# Design review: an antibody Fv against a BrnT family toxin

This site on a BrnT family toxin from Acidobacteriota mixes aromatic and aliphatic side chains with acidic groups and exposed backbone, spread over strands, loops and helices. A binder has to cover the greasy surfaces while offering hydrogen-bond partners to the polar groups it takes out of water.

Target sequence: MRFNYDKAKSERLRKKRGVGFEEVRELFYGPYYLDQILDEPEQWVAIGWVGAQLYSVVYEERTDENGLYYHLVTLWKATKAERLKYEEHS

Starting Fv: VH: QVQLQQWGAGLLKPSETLSLTCAVYGGSSSIEFASWIRQPPGKGLEWIGEIRPGGITTYNPSLKSRVTMSVDTSKNQFSLKVSSVTAADTAVYFCARILGPSGRMDVWGKGTTVTVSS VL: QSVLTQPPSASGTPGQRVSISCSGSSSNIEDNFVWWYQQLPGTAPKLLIFLDKKRPSGVPDRFSGSKSGTSASLAISGLRSEDEADYYCAAWLQVLQITVFGTGTKVTVL

Backbone model:
Amino acid sequence: MRFNYDKAKSERLRKKRGVGFEEVRELFYGPYYLDQILDEPEQWVAIGWVGAQLYSVVYEERTDENGLYYHLVTLWKATKAERLKYEEHS
Amino acid sequence: QVQLQQWGAGLLKPSETLSLTCAVYGGSSSIEFASWIRQPPGKGLEWIGEIRPGGITTYNPSLKSRVTMSVDTSKNQFSLKVSSVTAADTAVYFCARILGPSGRMDVWGKGTTVTVSS
Amino acid sequence: QSVLTQPPSASGTPGQRVSISCSGSSSNIEDNFVWWYQQLPGTAPKLLIFLDKKRPSGVPDRFSGSKSGTSASLAISGLRSEDEADYYCAAWLQVLQITVFGTGTKVTVL
């Protein structure tokens, strides 16, 4: 997968929420729960592991001259409700 | 345009190991995810498994003990091995590219016919 | 075992609407996403529908997917002779990341 994101935002998120977008890419290589949260623009949330911590990441599917890529919008440590949703589908 | 080419031994004896390779051509995209699917003669599709970046694999539970998948990123190649084959493993074997997080098998190989003799 | 059940066959005349059901359970159909694949005779499957109802680029809008409870459906409107093929549903079991295919439906154009 090709990822794109705001590097300055990634640093702010790392300081505030524990990981940035560089680290959260790991989530997509393991087990995750996926849900569509918005139609326009089409936005998705993925719930999965980054190290030993469950995170939620919002992304958009976008296209450029090289094909599809995934723009990472924001992330947070999974809420209790999101952890229960992930576990329900395990 | 992304294309998949498949090859491997098509005729096996019982107890041998099936080994198939799938190569990705065209486009500028790196190999991300791949899947293997088989179809016994006159029957439906059976998912074998998928492989992800970093070599992370998930297999069909009914085949898990006999299946190994791997990726060679330097060659843009995916491989399937099925150990201890029997006549029940006779099928057409397809590789498919998975595009993105949604599990979209958007490009398929043409298939490789594998026959396990009695 | 977890099996997605489809009717073995369906038929229609050109211009008609044909629907194919895919029956499962809460653990495979209801709680997860459904794909549909078309397999023309002697060829590899082709993706028609992903994420229950989305069409890839190049798939005509006369193909549509829907889901209700433990059942999914593929509809083909304006049936054409080139639609004669085998059709498979699939469920992607989230978190487990396992794909389960349906039993397949042969569509015949009369």

All structures and binding outcomes described here are computed, and none comes from an experiment. Residues are numbered sequentially along each chain, with no antibody numbering scheme. Each variant is made from the incumbent, the best design so far, and compared with it.

## 1. Heavy-chain Ser29Gly and Pro101Ser

The variant combining heavy-chain Ser29Gly and Pro101Ser is predicted to bind more weakly than the start. In CDR-H3, Pro101 nestles among target Met1, Phe28, Tyr32, Tyr59 and Tyr70, and its backbone hydrogen-bonds to that Tyr32. Ser29 in CDR-H1 only grazes target Asn66.

The variant cannot be placed reliably. Serine plausibly offers too little nonpolar surface for the aromatic cluster, but glycine may also loosen CDR-H1, and the two effects are not separated.

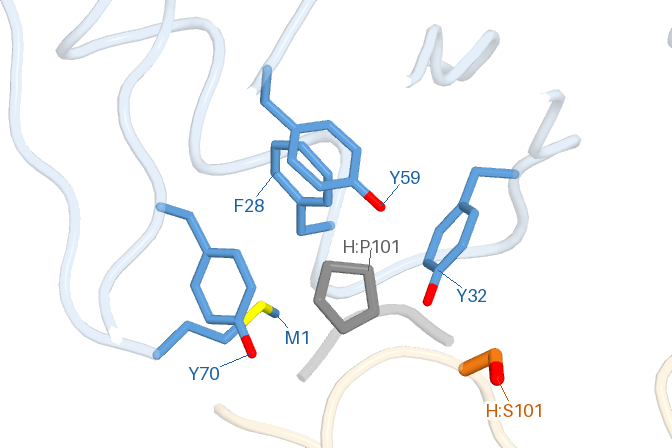
Heavy-chain Pro101Ser is overlaid on the earlier pose, with the old side chain gray, the new one orange, and target Met1, Phe28, Tyr32, Tyr59 and Tyr70 blue. These views use one predicted model apiece and draw its polar contacts as dashes; the discussion ignores those that don't recur across predictions.

## 2. Light-chain Asp31Pro

Light-chain Asp31Pro is predicted to be severely damaging. This CDR-L1 aspartate rests against target His89 and hydrogen-bonds to it through its own backbone. Proline removes the backbone NH and restricts the loop's shape, either of which could disturb that arrangement, although no dependable structure shows how.

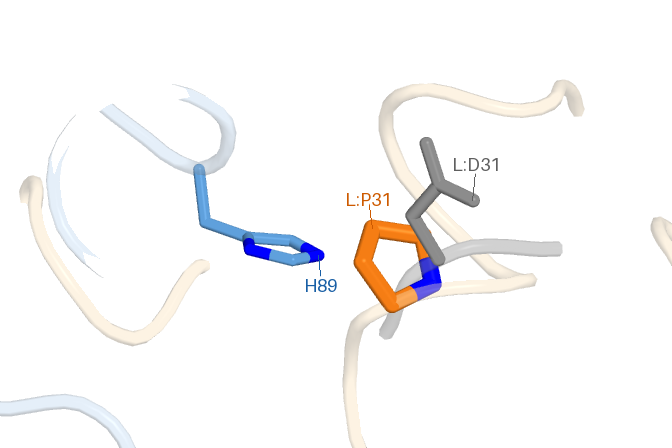
Light-chain Asp31Pro is shown beside target His89.

## 3. Light-chain Leu51Met and Val95Tyr

With light-chain Leu51Met and Val95Tyr, the modelled interaction gets much weaker. Leu51 in CDR-L2 leans on target Trp44. Val95 in CDR-L3 makes a backbone-to-backbone hydrogen bond with target Tyr32 and fits against target Tyr33, Tyr86, His89 and Ser90.

The new contacts are uncertain. Tyrosine may be too large for the valine's niche, and flexible methionine may cover the indole less well, but neither can be blamed alone here.

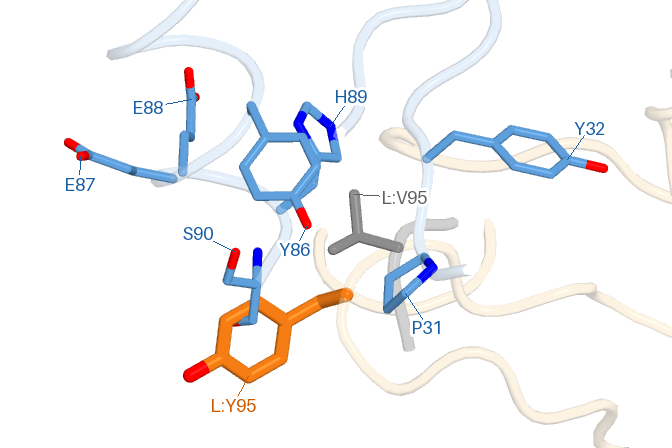
Light-chain Val95Tyr is superimposed on the earlier pose near target Pro31, Tyr32 and Tyr86 through Ser90.

## 4. Heavy-chain Pro101Arg and light-chain Asp31Glu

Pairing heavy-chain Pro101Arg with light-chain Asp31Glu is predicted to destabilize the complex greatly. Arginine would bring a long, charged side chain into the aromatic cluster occupied by compact proline. Glutamate keeps the charge beside target His89 but extends it by a methylene. Crowding in CDR-H3 is a reasonable suspicion, though the paired mutations and an unsettled binding mode leave it unproven.

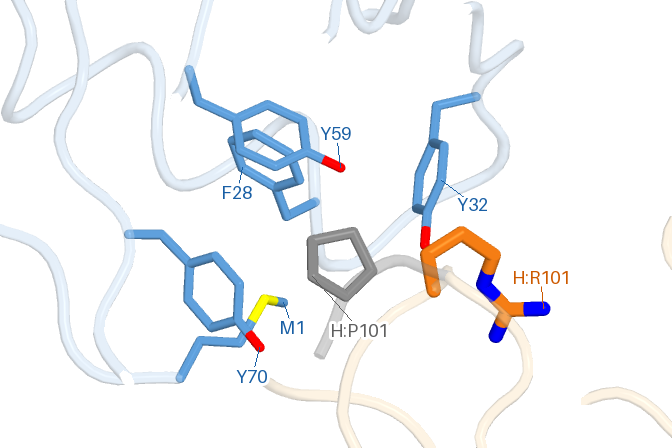
Heavy-chain Pro101Arg is laid onto the earlier pose among target Met1, Phe28, Tyr32, Tyr59 and Tyr70.

## 5. Heavy-chain Glu32Asp and light-chain Gln94Asn

Heavy-chain Glu32Asp together with light-chain Gln94Asn ranks far worse, and the start remains the incumbent. Glu32 in CDR-H1 makes only glancing contact with target Met1. Gln94 in CDR-L3 lies against target Tyr33 and hydrogen-bonds to the backbone of target Leu34.

Both mutations keep the functional group and shorten its reach by a methylene. Without a trustworthy model of the complex, this variant alone cannot say which shortening matters.

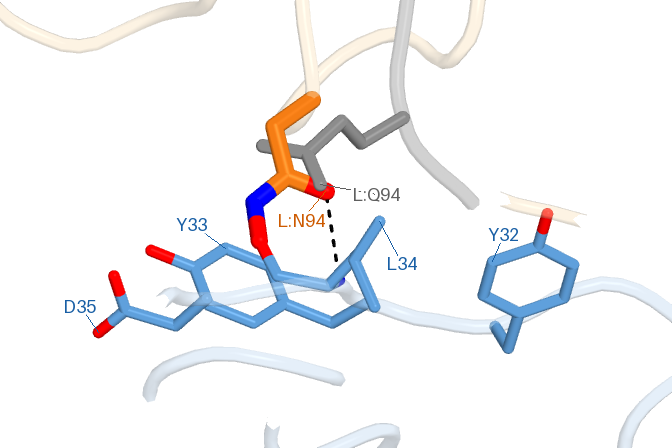
Light-chain Gln94Asn appears with target Tyr32, Tyr33, Leu34 and Asp35.

## 6. Light-chain Gln94Asn

On its own, light-chain Gln94Asn is predicted to bind much more tightly, and this variant becomes the incumbent. Asparagine keeps the contact with target Tyr33 and the hydrogen bond to the target Leu34 backbone, and now also sits against that leucine. The shorter amide may let CDR-L3 settle closer to the strand.

Elsewhere, heavy-chain Ser28 reaches target Asn66, heavy-chain Pro53 reaches target Met1, and light-chain Asp31 gains a side-chain hydrogen bond to target His89. Heavy-chain Pro101 loses touch with target Met1 and Tyr59. The contrast with variant 5 points to heavy-chain Glu32Asp as the damaging mutation there, at least alongside this asparagine.

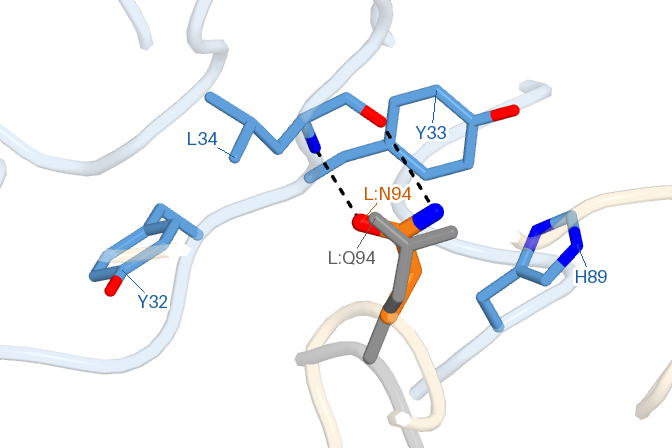
Light-chain Gln94Asn is drawn with target Tyr32, Tyr33, Leu34 and His89.

## 7. Heavy-chain Glu32Val and light-chain Gln97Phe

Adding heavy-chain Glu32Val and light-chain Gln97Phe is predicted to be highly damaging. In the incumbent, heavy-chain Glu32 lies against target Met1 and hydrogen-bonds to its backbone. Gln97 in CDR-L3 bonds to the backbone of target Gly30 and touches target Tyr32.

Neither replacement side chain can form such a bond, so target backbone groups may be left without partners. This is an inference, since the variant's placement is unresolved.

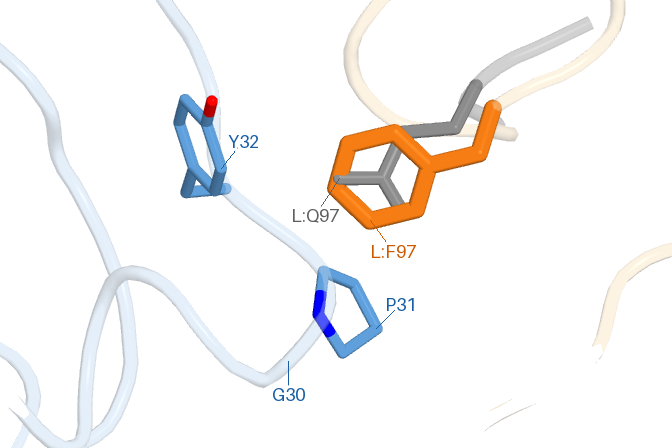
Light-chain Gln97Phe is shown next to target Gly30, Pro31 and Tyr32.

## 8. Heavy-chain Glu32His and Leu99Tyr

The modelled interaction weakens sharply when heavy-chain Glu32His and Leu99Tyr are combined. Histidine changes the charge and shape of the group that meets the target Met1 backbone. Tyrosine puts a longer ring where Leu99 of CDR-H3 meets target Leu68.

No clear binding geometry emerges. Every replacement of heavy-chain Glu32 so far accompanies a large drop, which suggests that glutamate's reach and charge matter, but each comes with a second mutation.

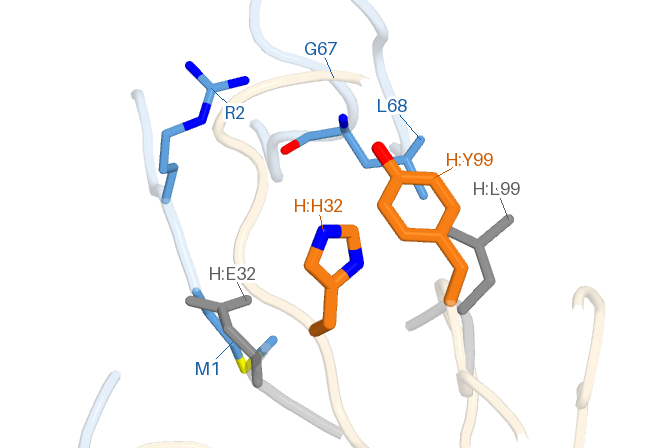
Heavy-chain Leu99Tyr and Glu32His are overlaid on the earlier pose with target Met1, Arg2, Gly67 and Leu68.

## 9. Light-chain Asp31Asn and Phe33Leu

Light-chain Asp31Asn with Phe33Leu is predicted to be advantageous, and both CDR-L1 mutations join Gln94Asn in the incumbent. Where the aspartate engages target His89, the asparagine instead uses its backbone to hydrogen-bond to target Tyr33. The phenylalanine spans target Asp35, Gln36 and Trp44, whereas leucine keeps only the tryptophan. Light-chain Trp92 gains packing against target Leu34 as light-chain Asn94 gives it up.

A neutral amide and a smaller hydrophobe may let the loop seat more comfortably, but the credit belongs to the pair.

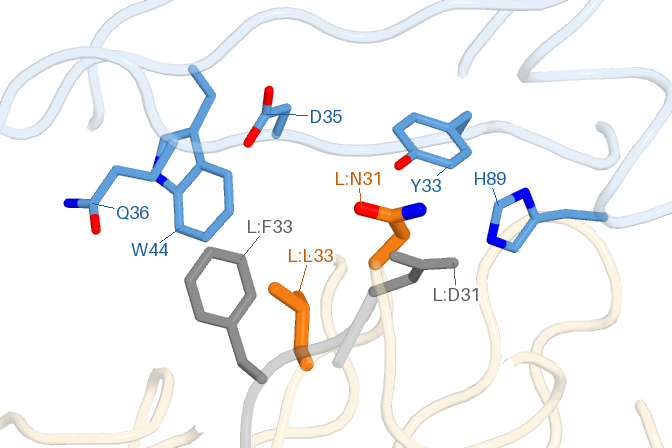
Light-chain Phe33Leu and Asp31Asn appear with target Tyr33, Asp35, Gln36, Trp44 and His89.

## 10. Heavy-chain Gly100Trp

Heavy-chain Gly100Trp ranks far worse than the new incumbent. The CDR-H3 glycine only skims target Glu61, Leu68 and Tyr70. Tryptophan presses against target Met1, Phe28 and Tyr32, and its backbone hydrogen-bonds to target Tyr70. Other gains include a salt bridge from light-chain Lys53 to target Asp39.

In exchange, heavy-chain Pro53 leaves target Met1, light-chain Asn31 loses its bond to target Tyr33, and light-chain Trp92 leaves target Leu34. The bulky ring seems to shift the whole Fv, at a cost that its new contacts do not repay.

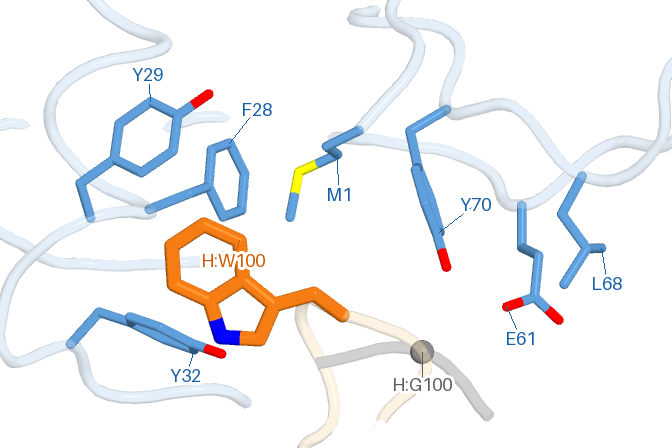
Heavy-chain Gly100Trp is shown among target Met1, Phe28, Tyr29, Tyr32, Glu61, Leu68 and Tyr70.

## 11. Heavy-chain Phe33Gly

Heavy-chain Phe33Gly is predicted to destabilize the complex severely. The CDR-H1 phenyl ring covers target Met1, a favorable pairing of aromatic face and thioether. The variant has no well-defined bound structure, but glycine removes that cover and probably also loosens the loop carrying heavy-chain Glu32.

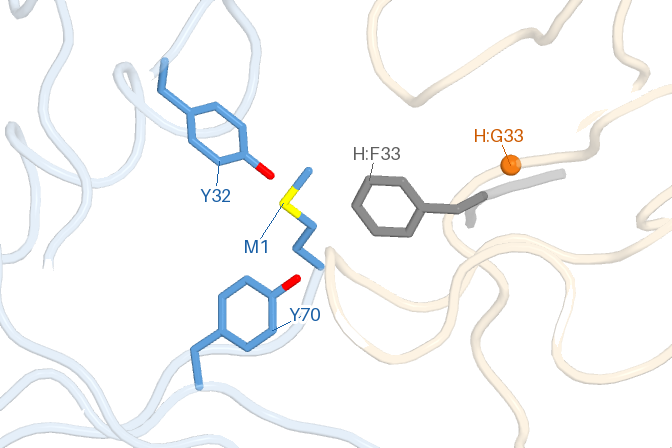
Heavy-chain Phe33Gly is drawn with target Met1, Tyr32 and Tyr70.

## 12. Light-chain Val95Tyr

With light-chain Val95Tyr alone, the Fv is predicted to bind far more weakly. The incumbent's valine still fits between target Tyr33 and the target's C-terminal Tyr86, His89 and Ser90. Although the tyrosine's position is uncertain, it likely overfills this space and strains the backbone bond to target Tyr32. This mutation could therefore explain variant 3, without clearing light-chain Leu51Met.

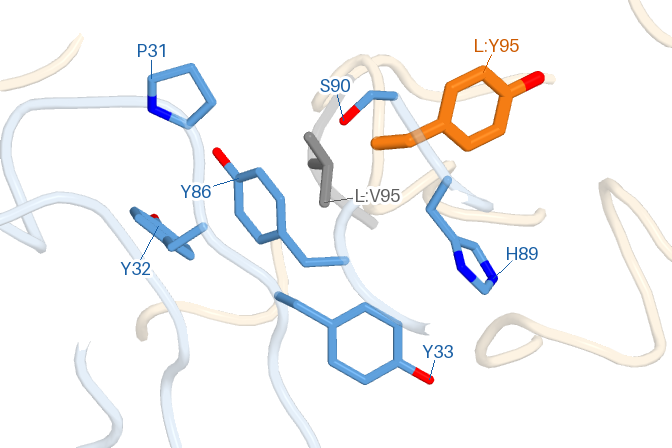
Light-chain Val95Tyr is laid onto the earlier pose beside target Pro31, Tyr32, Tyr33, Tyr86, His89 and Ser90.

## 13. Heavy-chain Gly54Asp and light-chain Leu51Lys

Heavy-chain Gly54Asp plus light-chain Leu51Lys makes the modelled interaction much weaker. Gly54 in CDR-H2 just brushes target Tyr29, while light-chain Leu51 supplies a nonpolar surface for target Trp44. Both mutations put charge near an aromatic ring, where shedding water may be costly, and losing glycine may strain CDR-H2. The prediction gives no firm geometry to distinguish these causes.

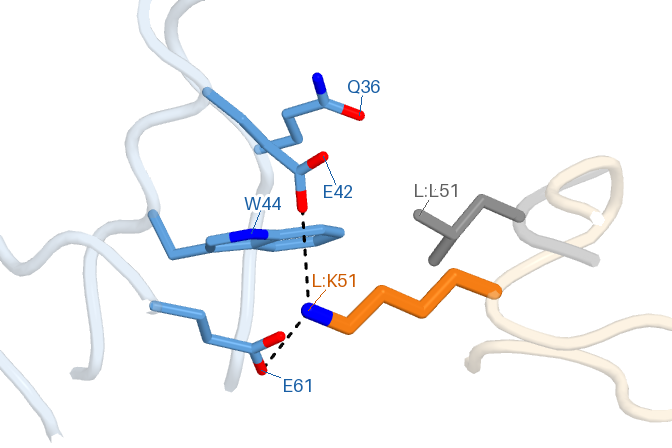
Light-chain Leu51Lys appears near target Gln36, Glu42, Trp44 and Glu61.

## 14. Heavy-chain Ser102Tyr

Heavy-chain Ser102Tyr ranks worse. The CDR-H3 serine hardly reaches target Leu34, while tyrosine lies against both that leucine and target Trp44. Meanwhile, heavy-chain Glu32 loses its packing against target Met1. That loss may contribute, but the contacts do not clearly explain the outcome.

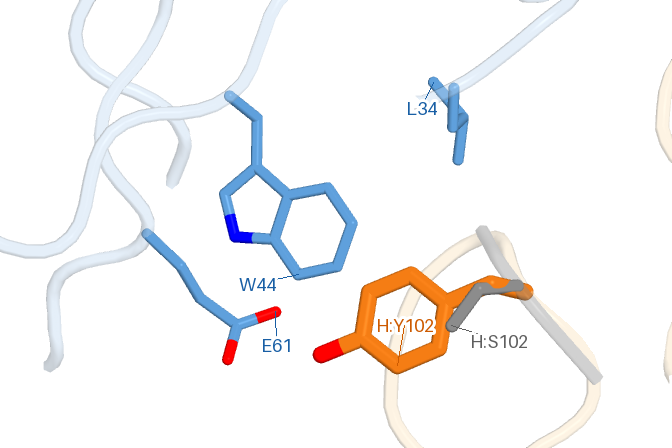
Heavy-chain Ser102Tyr is shown with target Leu34, Trp44 and Glu61.

## 15. Light-chain Trp92Gln

Light-chain Trp92Gln is predicted to be damaging. The CDR-L3 indole bridges target Tyr32 and Leu34, whereas glutamine finds no lasting partner. Heavy-chain Pro53 also loses target Met1, and light-chain Asn31 loses its bond to target Tyr33.

Heavy-chain Arg52 gains a hydrogen bond to the target Gly30 backbone, and heavy-chain Pro101 picks up target Met1 and Phe28. These gains apparently cannot replace the broad aromatic surface.

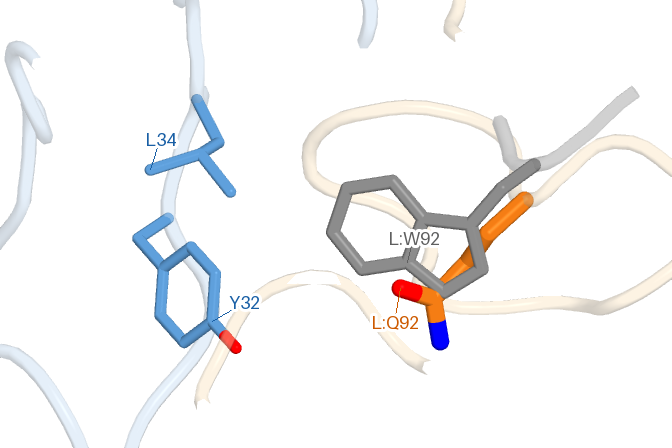
Light-chain Trp92Gln is drawn beside target Tyr32 and Leu34.

## 16. Heavy-chain Ile56Glu and light-chain Asn94Thr

A variant carrying heavy-chain Ile56Glu and light-chain Asn94Thr is predicted to bind much more weakly. Ile56 in CDR-H2 sits at the fringe of target Tyr29. Light-chain Asn94 contacts target Tyr33 and His89 and bonds to the target Leu34 backbone.

Short, branched threonine may miss a bond that both asparagine and glutamine can make. The bound arrangement is doubtful, however, and the added heavy-chain charge could also be responsible.

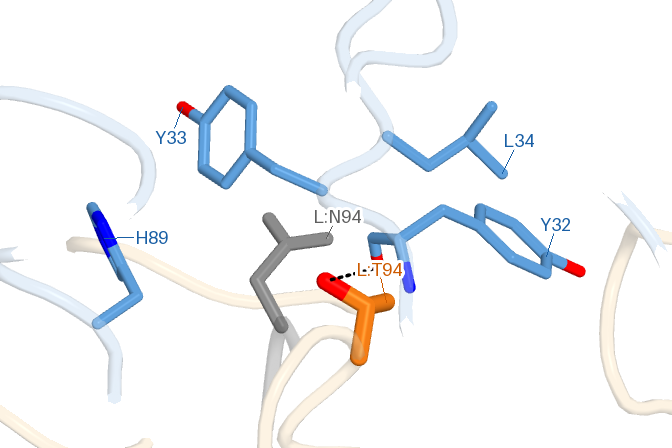
Light-chain Asn94Thr appears with target Tyr32, Tyr33, Leu34 and His89.

## The best design and what the target favors

Variant 9 is the best overall and ranks far better than the start. It carries light-chain Asp31Asn, Phe33Leu and Gln94Asn with an unchanged heavy chain, and its interface is predicted with confidence.

Final Fv: VH: QVQLQQWGAGLLKPSETLSLTCAVYGGSSSIEFASWIRQPPGKGLEWIGEIRPGGITTYNPSLKSRVTMSVDTSKNQFSLKVSSVTAADTAVYFCARILGPSGRMDVWGKGTTVTVSS VL: QSVLTQPPSASGTPGQRVSISCSGSSSNIENNLVWWYQQLPGTAPKLLIFLDKKRPSGVPDRFSGSKSGTSASLAISGLRSEDEADYYCAAWLNVLQITVFGTGTKVTVL

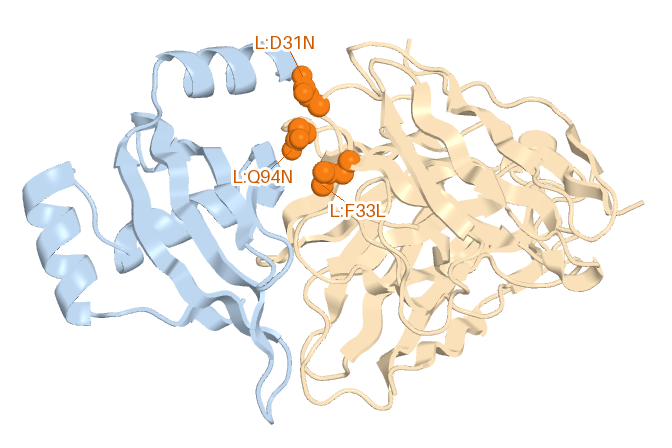
The whole final complex is shown with the target pale blue, the binder pale orange and the side chains that differ from the start as orange spheres.

The predictions favor a CDR-L3 that follows the target backbone from Gly30 to Leu34. On the light chain, that means a broad aromatic at 92, a short amide at 94, a compact hydrophobe at 95 and probably a hydrogen-bonding side chain at 97. Light-chain Asn31 and Leu33 are favored as a pair, with Leu33 and Leu51 covering target Trp44.

On the heavy chain, the predictions favor Phe33 and probably the full reach of Glu32 around target Met1. They also favor a compact Gly100, Pro101 and Ser102 stretch, though the evidence for proline comes from paired mutations. Heavy-chain Arg104 and light-chain Lys54 form modelled salt bridges with target Glu42 and Asp39 respectively, but neither is tested by mutation.

The predictions argue against large rings at heavy-chain 100 and 102 or light-chain 95, against proline at light-chain 31, and against stripping the aromatics from heavy-chain 33 or light-chain 92. Less certainly, they disfavor new charges beside target Tyr29 and Trp44. Overall, they reward a close fit that preserves hydrogen bonds to the target backbone more than they reward added bulk.